# Tuning a minibinder against ElaA

The target is the bacterial protein ElaA: MSRIQWLCLPFNQLTTLQLYQLLKLRVDVFVVEQNCPYPELDNKDIQDDVYHLLGYSKQDLVACARLLPVGISYSEVSIGRIATSEMARGNGLGNNLLSEALTQTQSLWPDQSITIGAQQHLFRFYQAHGFEQISEMYLEDGIPHIDMTLIK

The starting binder is a 68-residue minibinder: SEEEIYDFVMRFLAEKSGDPELYESLKVFLYDENDNLKEAAKKYSFFEKIKILYNIFKAYLKGAFAPQ

Here is the predicted structure of the unmutated complex.
């Protein structure tokens, strides 16, 4: 199993290749694999203090997350665009990705609770990392979601 | 019964996915930890519940954790 190299960078420090790979992974997962056409580029990527977590296996981007300060998506700090590439799945990569995202978020904003709009079927995955459900279930694109928060 | 049909559908989708853990993920939509139908699920018709179970199956890529 290849070791994942993690980078956590604001938009203006991404190389053009890193940006392309990041957007391709997100589109491949959220638009193509989930068959859910929506405006994937939502202008949050380019805002100040928004950070992009990139997970590389050698030269291949295999994991990503977007770390958002208070007020961008939620009143709390949030993590979104959490995805792994199809080819790299199955070896605990999702858990390692969330753990790294939490570590980086805690470093950036140490006194803040973290909120995620989670797909409901991942409830136990997030719960194992300390998240608790704070909203009723809602549908987004026909898929059950719940908001979950990690209190700091 | 509807419960027997839900159980059949959830087991069928878990088998098709190749991942037995999908069954437990599908149960989270319908049932609480005591296997009682959740109030949030009761607002959907029988056919809507089946459609939602199928949508969860389609979204179960294990790589798409938080699209927002």
């Amino acid at each position: 199993m290849s070791r994942i190299q993690w980078l956590c960078l604001p938009f203006n420090q991404l190389t053009t290749l890193q940006l392309y790979q990041l957007l391709k992974l997100r589109v491949d997962v959220f638009v193509v694999e989930q068959n859910c056409p929506y405006p994937e580029l939502d202008n949050k990527d380019i805002q100040d203090d928004v950070y992009h977590l990139l997970g590389y296996s050698k030269q291949d981007l295999v994991a990503c997350a977007r770390l958002l300060p208070v007020g961008i998506s939620y009143s709390e700090v949030s993590i979104g665009r959490i995805a792994t590439s199809e080819m790299a799945r199955g070896n605990g990569l999702g858990n390692n990705l969330l753990s790294e995202a939490l570590t980086q978020t805690q470093s950036l904003w140490p006194d803040q609770s973290i909120t995620i709009g989670a797909q409901q079927h991942l409830f136990r995955f997030y719960q194992a990392h300390g998240f608790e459900q704070i909203s009723e279930m809602y549908l987004e694109d026909g898929i059950p979601h719940i908001d979950m928060t990690l209190i700091k | 019964s509807e419960e027997e049909i839900y159980d059949f559908v959830m087991r069928f989708l878990a088998e098709k996915s190749g991942d037995p853990e999908l069954y437990e993920s599908l149960k989270v939509f319908l049932y609480d930890e005591n296997d009682n139908l959740k109030e949030a699920a009761k607002k959907y018709s029988f056919f809507e519940k089946i459609k939602i179970l199928y949508n969860i199956f389609k979204a179960y890529l294990k790589g798409a954790f938080a699209p927002q």

The binder's tail lies along target residues R81 to T84, with binder F65 among target I82, G94, L122 and F125. The binder's helices cover a neighbouring patch that includes target H121, M137, L139 and P144. Every structure and binding effect here comes from computation, not experiment. Each candidate is built from the working design, the best so far, and compared with it.

## 1. S25N+A40L+A64F

Binder S25 hydrogen-bonds to the target's H121 backbone, A40 touches target M137, and A64 meets target F30 and Q34. If the binder carried S25N+A40L+A64F, would its predicted binding get stronger?

No, it is predicted to weaken, and no reliable pose emerges. All three side chains grow, so crowding is possible.

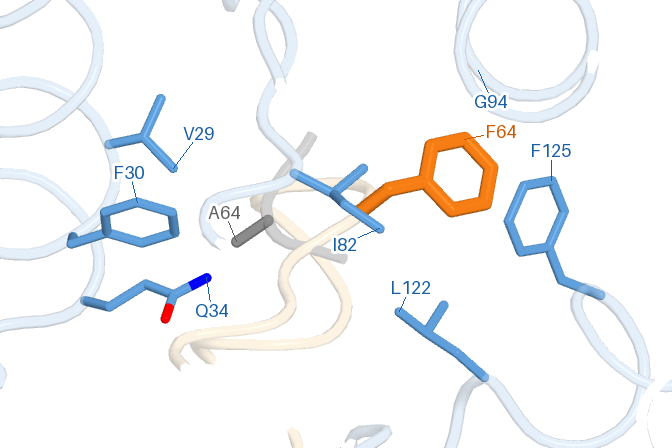
Binder A64F near target F30 and Q34, with the old side chain gray, the new one orange and target residues blue. Each close-up shows one of several predicted models, with close polar atoms joined by dashes; the description keeps to bonds found in a majority of the models.

## 2. F29I+K38Y+Q68D

Binder F29 rests on target M137 and P144, K38 grazes target Q120, and Q68 hydrogen-bonds to target R66, R81 and E140. If I introduce F29I+K38Y+Q68D, does predicted binding go down?

Yes, it drops sharply in the prediction, leaving the pose uncertain. Aspartate might repel target E140, though no swap is isolated.

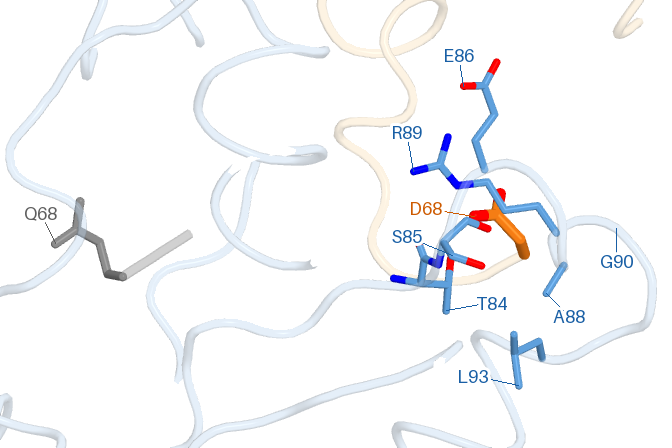
Binder Q68D laid onto the earlier pose, with target T84, E86 and R89.

## 3. F29Y+L61V+F65I

Binder F29 contacts target M137 and P144, L61 meets target E33 and Q34, and F65 fills the pocket by target I82. Does F29Y+L61V+F65I impair predicted binding?

Yes, modelled binding is badly impaired, with no dependable pose. Isoleucine may fill the pocket less well than a flat ring.

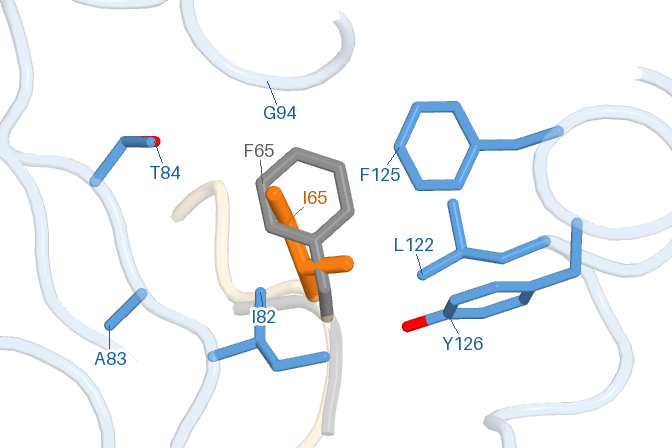
Binder F65I among target I82, L122 and F125.

## 4. L61V

Binder L61, in the fourth helix, leans on target E33 and Q34. With L61V alone, would predicted binding get stronger?

Yes, it is predicted to strengthen, and this becomes the working design. Valine keeps both neighbours, so the contacts don't explain the gain. Candidate 3's loss now points toward F29Y, F65I or both.

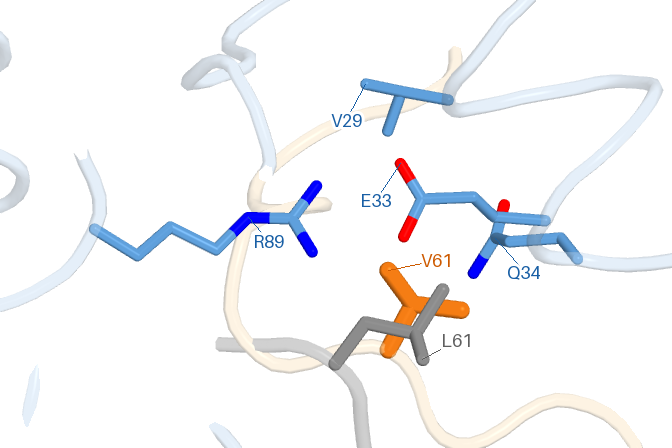
Binder L61V beside target E33 and Q34.

## 5. Y44F+A66S+Q68H

Binder Y44 lies against target M137 and L139. Binder A66 makes backbone hydrogen bonds with target R81 and I82, and Q68 with target R66 and R81. If I introduce Y44F+A66S+Q68H, does predicted binding fall?

No, it holds roughly steady in the model, and the working design stays. Binder F44 keeps both contacts, and S66 adds a hydrogen bond to the target's G117 backbone. Binder H68 trades the earlier bonds for contacts with target Y38 and E140. Gains and losses may cancel.

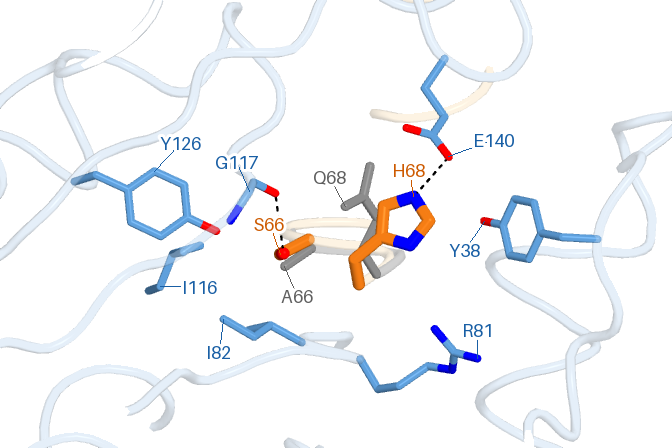
Binder A66S and Q68H with target Y38, R81, G117 and E140.

## 6. F65L+A66S+Q68N

These tail positions hold the target's I82 pocket and the backbone bonds to target R66, R81 and I82. Does F65L+A66S+Q68N impair predicted binding?

Yes, the computed loss is large. Binder L65 no longer reaches target G94, S66 bonds to target G117, and N68 bonds only to target E140. An underfilled pocket and a looser tail end could both contribute.

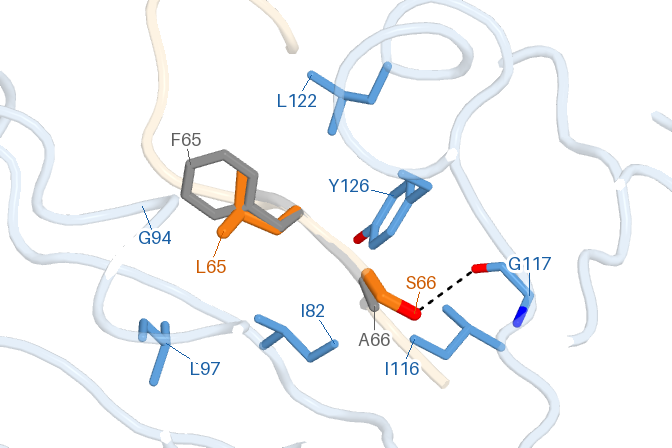
Binder F65L and A66S with target I82, G94, G117 and L122.

## 7. A66S

Binder A66 touches target G80 and I82 while pairing with the target's backbone. If the binder carried only A66S, would predicted binding get stronger?

No, it is expected to weaken. Serine bonds to target G117 but leaves G80, and binder F29 and A40 lose target M137. The added bond apparently does not repay the lost packing.

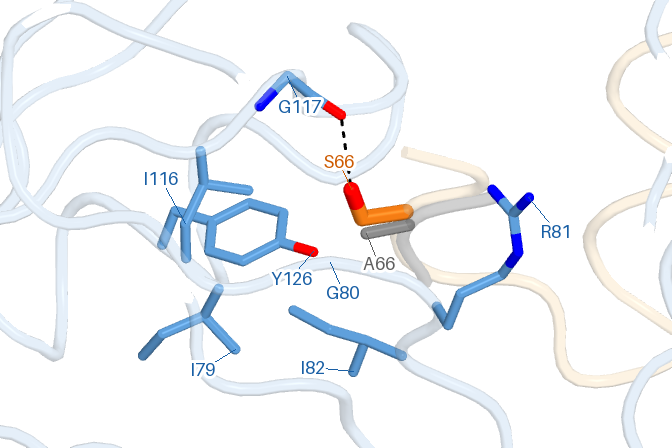
Binder A66S near target G80, I82 and G117.

## 8. K38R+K62E+F65A

Binder K38 and K62 only brush target Q120 and R89 respectively, while F65 sits against target I82, L122 and F125. If I introduce K38R+K62E+F65A, does predicted binding go down?

Yes, it falls steeply in the model, and no trustworthy pose remains. The likeliest cause is that alanine leaves a hydrophobic pocket mostly empty.

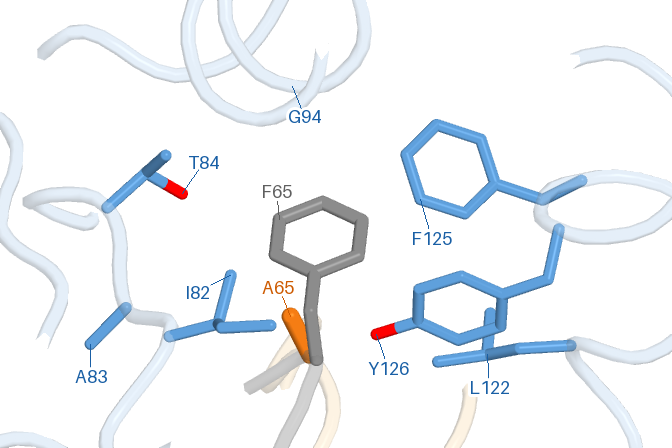
Binder F65A among target I82, G94, L122 and F125.

## 9. V28M+Y44W+P67A

Binder V28 touches target Q120, and Y44 covers target M137 and L139. Binder P67 rests on target F30, its backbone bonding to target Y38 and R81. Does V28M+Y44W+P67A impair predicted binding?

Yes, severe impairment is predicted, without a settled pose. Losing proline may slacken the tail, or the two larger residues may not fit.

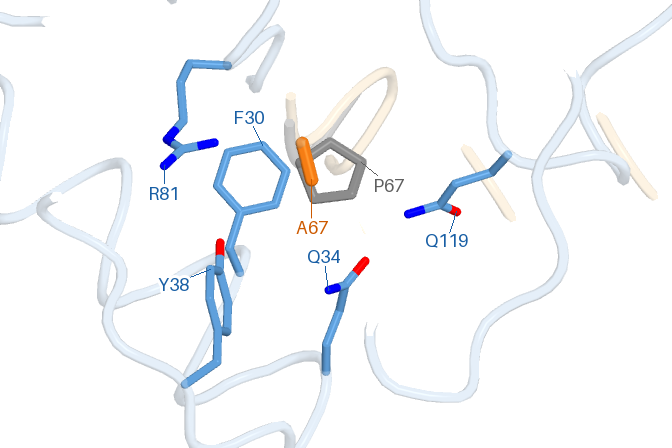
Binder P67A with target F30, Y38 and R81.

## 10. F29Y+I56R+A59R

Binder F29 and I56 both contact target P144, while A59 touches target I143 and bonds through its backbone to target Q34. With F29Y+I56R+A59R, would predicted binding get stronger?

No, it is predicted to be far weaker, and the pose is unresolved. Two long, charged arginines probably suit these nonpolar contacts poorly.

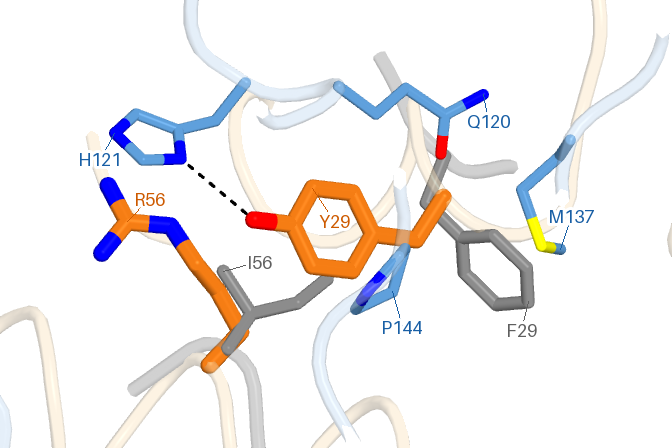
Binder F29Y and I56R near target H121, M137 and P144.

## 11. S25Y+K38G+F65V

Binder S25 lies against target H121, K38 skims target Q120, and F65 occupies the target's I82 pocket. If I introduce S25Y+K38G+F65V, does predicted binding drop?

Yes, the modelled drop is large, with no credible pose. Valine may be too small for the pocket, and tyrosine may crowd target H121.

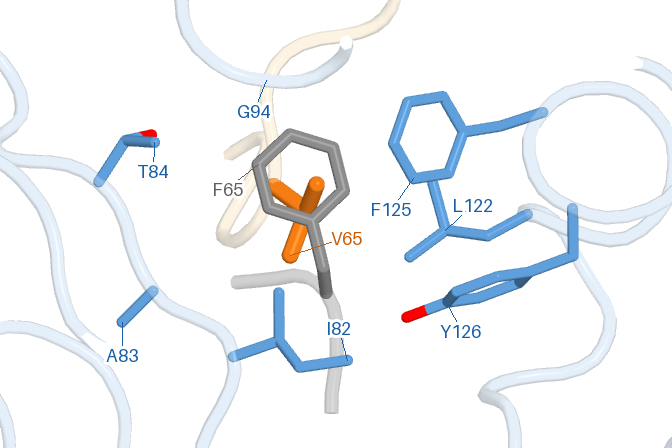
Binder F65V among target I82, L122 and F125.

## 12. A59S

Binder A59, in the fourth helix, contacts target Q34 and I143. Does A59S impair predicted binding?

Yes, computed binding is impaired. Serine gives up both contacts for a hydrogen bond to target Q119, while the binder also loses packing on target M137 and H121. Those losses may outweigh the new bond.

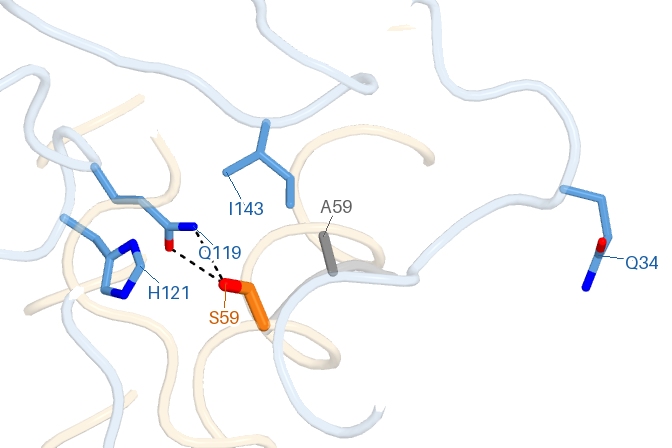
Binder A59S with target Q34, Q119 and I143.

## 13. I52S+A59L+G63N

Binder I52 sits on target L139 and P144, A59 touches target I143, and G63 pairs with the target's T84 backbone. If the binder carried I52S+A59L+G63N, would predicted binding get stronger?

No, it is expected to weaken greatly, and no firm pose appears. Serine removes hydrophobic bulk, and the turn into the tail may need glycine's flexibility.

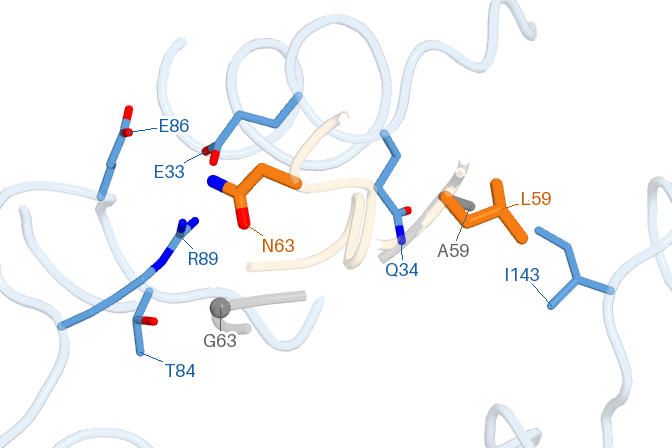
Binder A59L and G63N laid onto the earlier pose, with target Q34, T84 and I143.

## 14. S17A+S25G+A59S

Binder S17, in the first helix, has no stable target partner. Binder S25 touches target H121, and A59 contacts target Q34 and I143. If I introduce S17A+S25G+A59S, does predicted binding go down?

No, it goes up in the prediction, and all three swaps join the working design. The binder's A17 backbone bonds to target R89, G25 scarcely meets target H121, S59 bonds to target Q119, and Y60 gains target L122. Since A59S alone was unfavorable, one or both companions presumably help, perhaps by letting the helices settle differently.

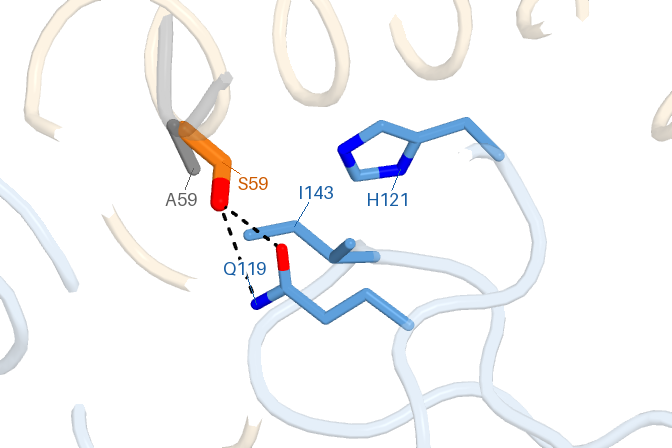
Binder A59S with target Q119, H121 and I143, the old binder laid onto the new pose.

## 15. L26M+N55K+A66S

Binder L26 grazes target H121, N55 bonds to the target's G142 backbone, and A66 pairs with target R81 and I82. Does L26M+N55K+A66S impair predicted binding?

No, modelled binding improves, and all three swaps are carried forward. Binder M26 remains peripheral, K55 bonds to the target's D141 backbone and touches G142, and S66 bonds to target G117. Lysine may suit this acidic loop, but A66S was last tried alone on a different working design, so credit stays uncertain.

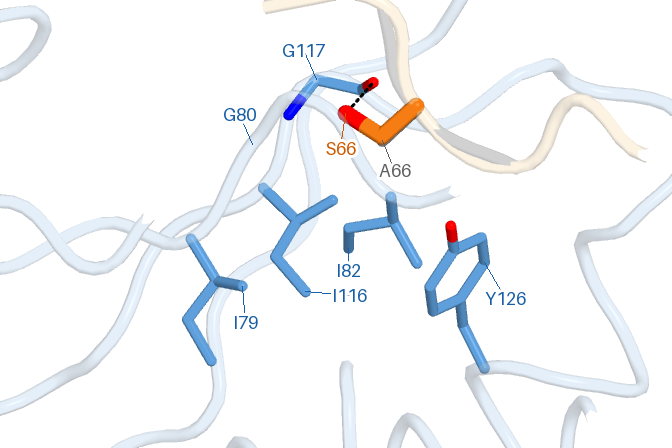
Binder A66S with target G80, I82 and G117.

## 16. A17V+S59I+Y60L

Binder A17 bonds through its backbone to target R89, S59 bonds to target Q119, and Y60 rests on target L122. With A17V+S59I+Y60L, would predicted binding get stronger?

No, it is predicted to weaken substantially, and the pose becomes unreliable. Isoleucine cannot make serine's hydrogen bond, and leucine may cover target L122 less well.

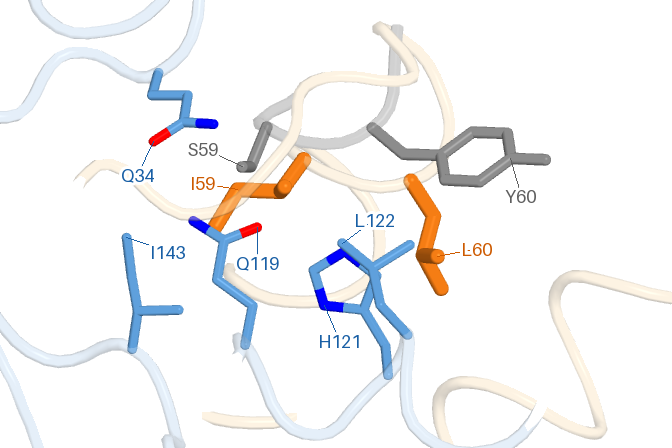
Binder S59I and Y60L near target Q119, H121 and L122.

## What ElaA wants from a binder

The best design is candidate 15, carrying S17A+S25G+L26M+N55K+A59S+L61V+A66S. It has a confident modelled interface and far better predicted binding than the start.

Its sequence is: SEEEIYDFVMRFLAEKAGDPELYEGMKVFLYDENDNLKEAAKKYSFFEKIKILYKIFKSYVKGAFSPQ

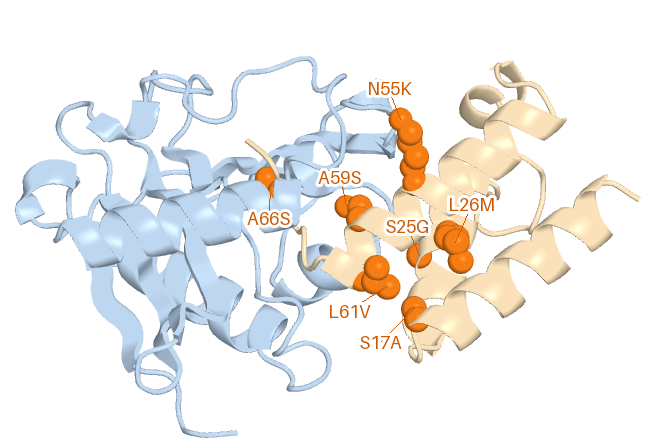
The final complex, with the target pale blue, the binder pale orange and side chains that differ from the start as orange spheres.

The predictions favor a tail that hydrogen-bonds along target R81, I82 and T84, keeping binder G63 and P67. They favor phenylalanine at binder position 65, among target I82, G94, L122 and F125. Every candidate with a smaller residue there fares far worse, though always alongside other swaps.

Outside the tail, the favored design keeps nonpolar binder F29, I52 and I56 on target P144, aromatic Y44 on target M137 and L139, and Y60 on target L122. Binder E24 forms a salt bridge with target R124, and K55 reaches the target's D141 backbone. Valine is preferred to leucine at binder position 61, the only gain traced to a single swap.

The predictions argue against bulk at binder position 59 and against charged or polar replacements on the nonpolar patch, although that evidence comes from combined swaps. An extra hydrogen bond is not enough by itself: A59S and A66S each weaken predicted binding alone and appear in improved designs only with other changes.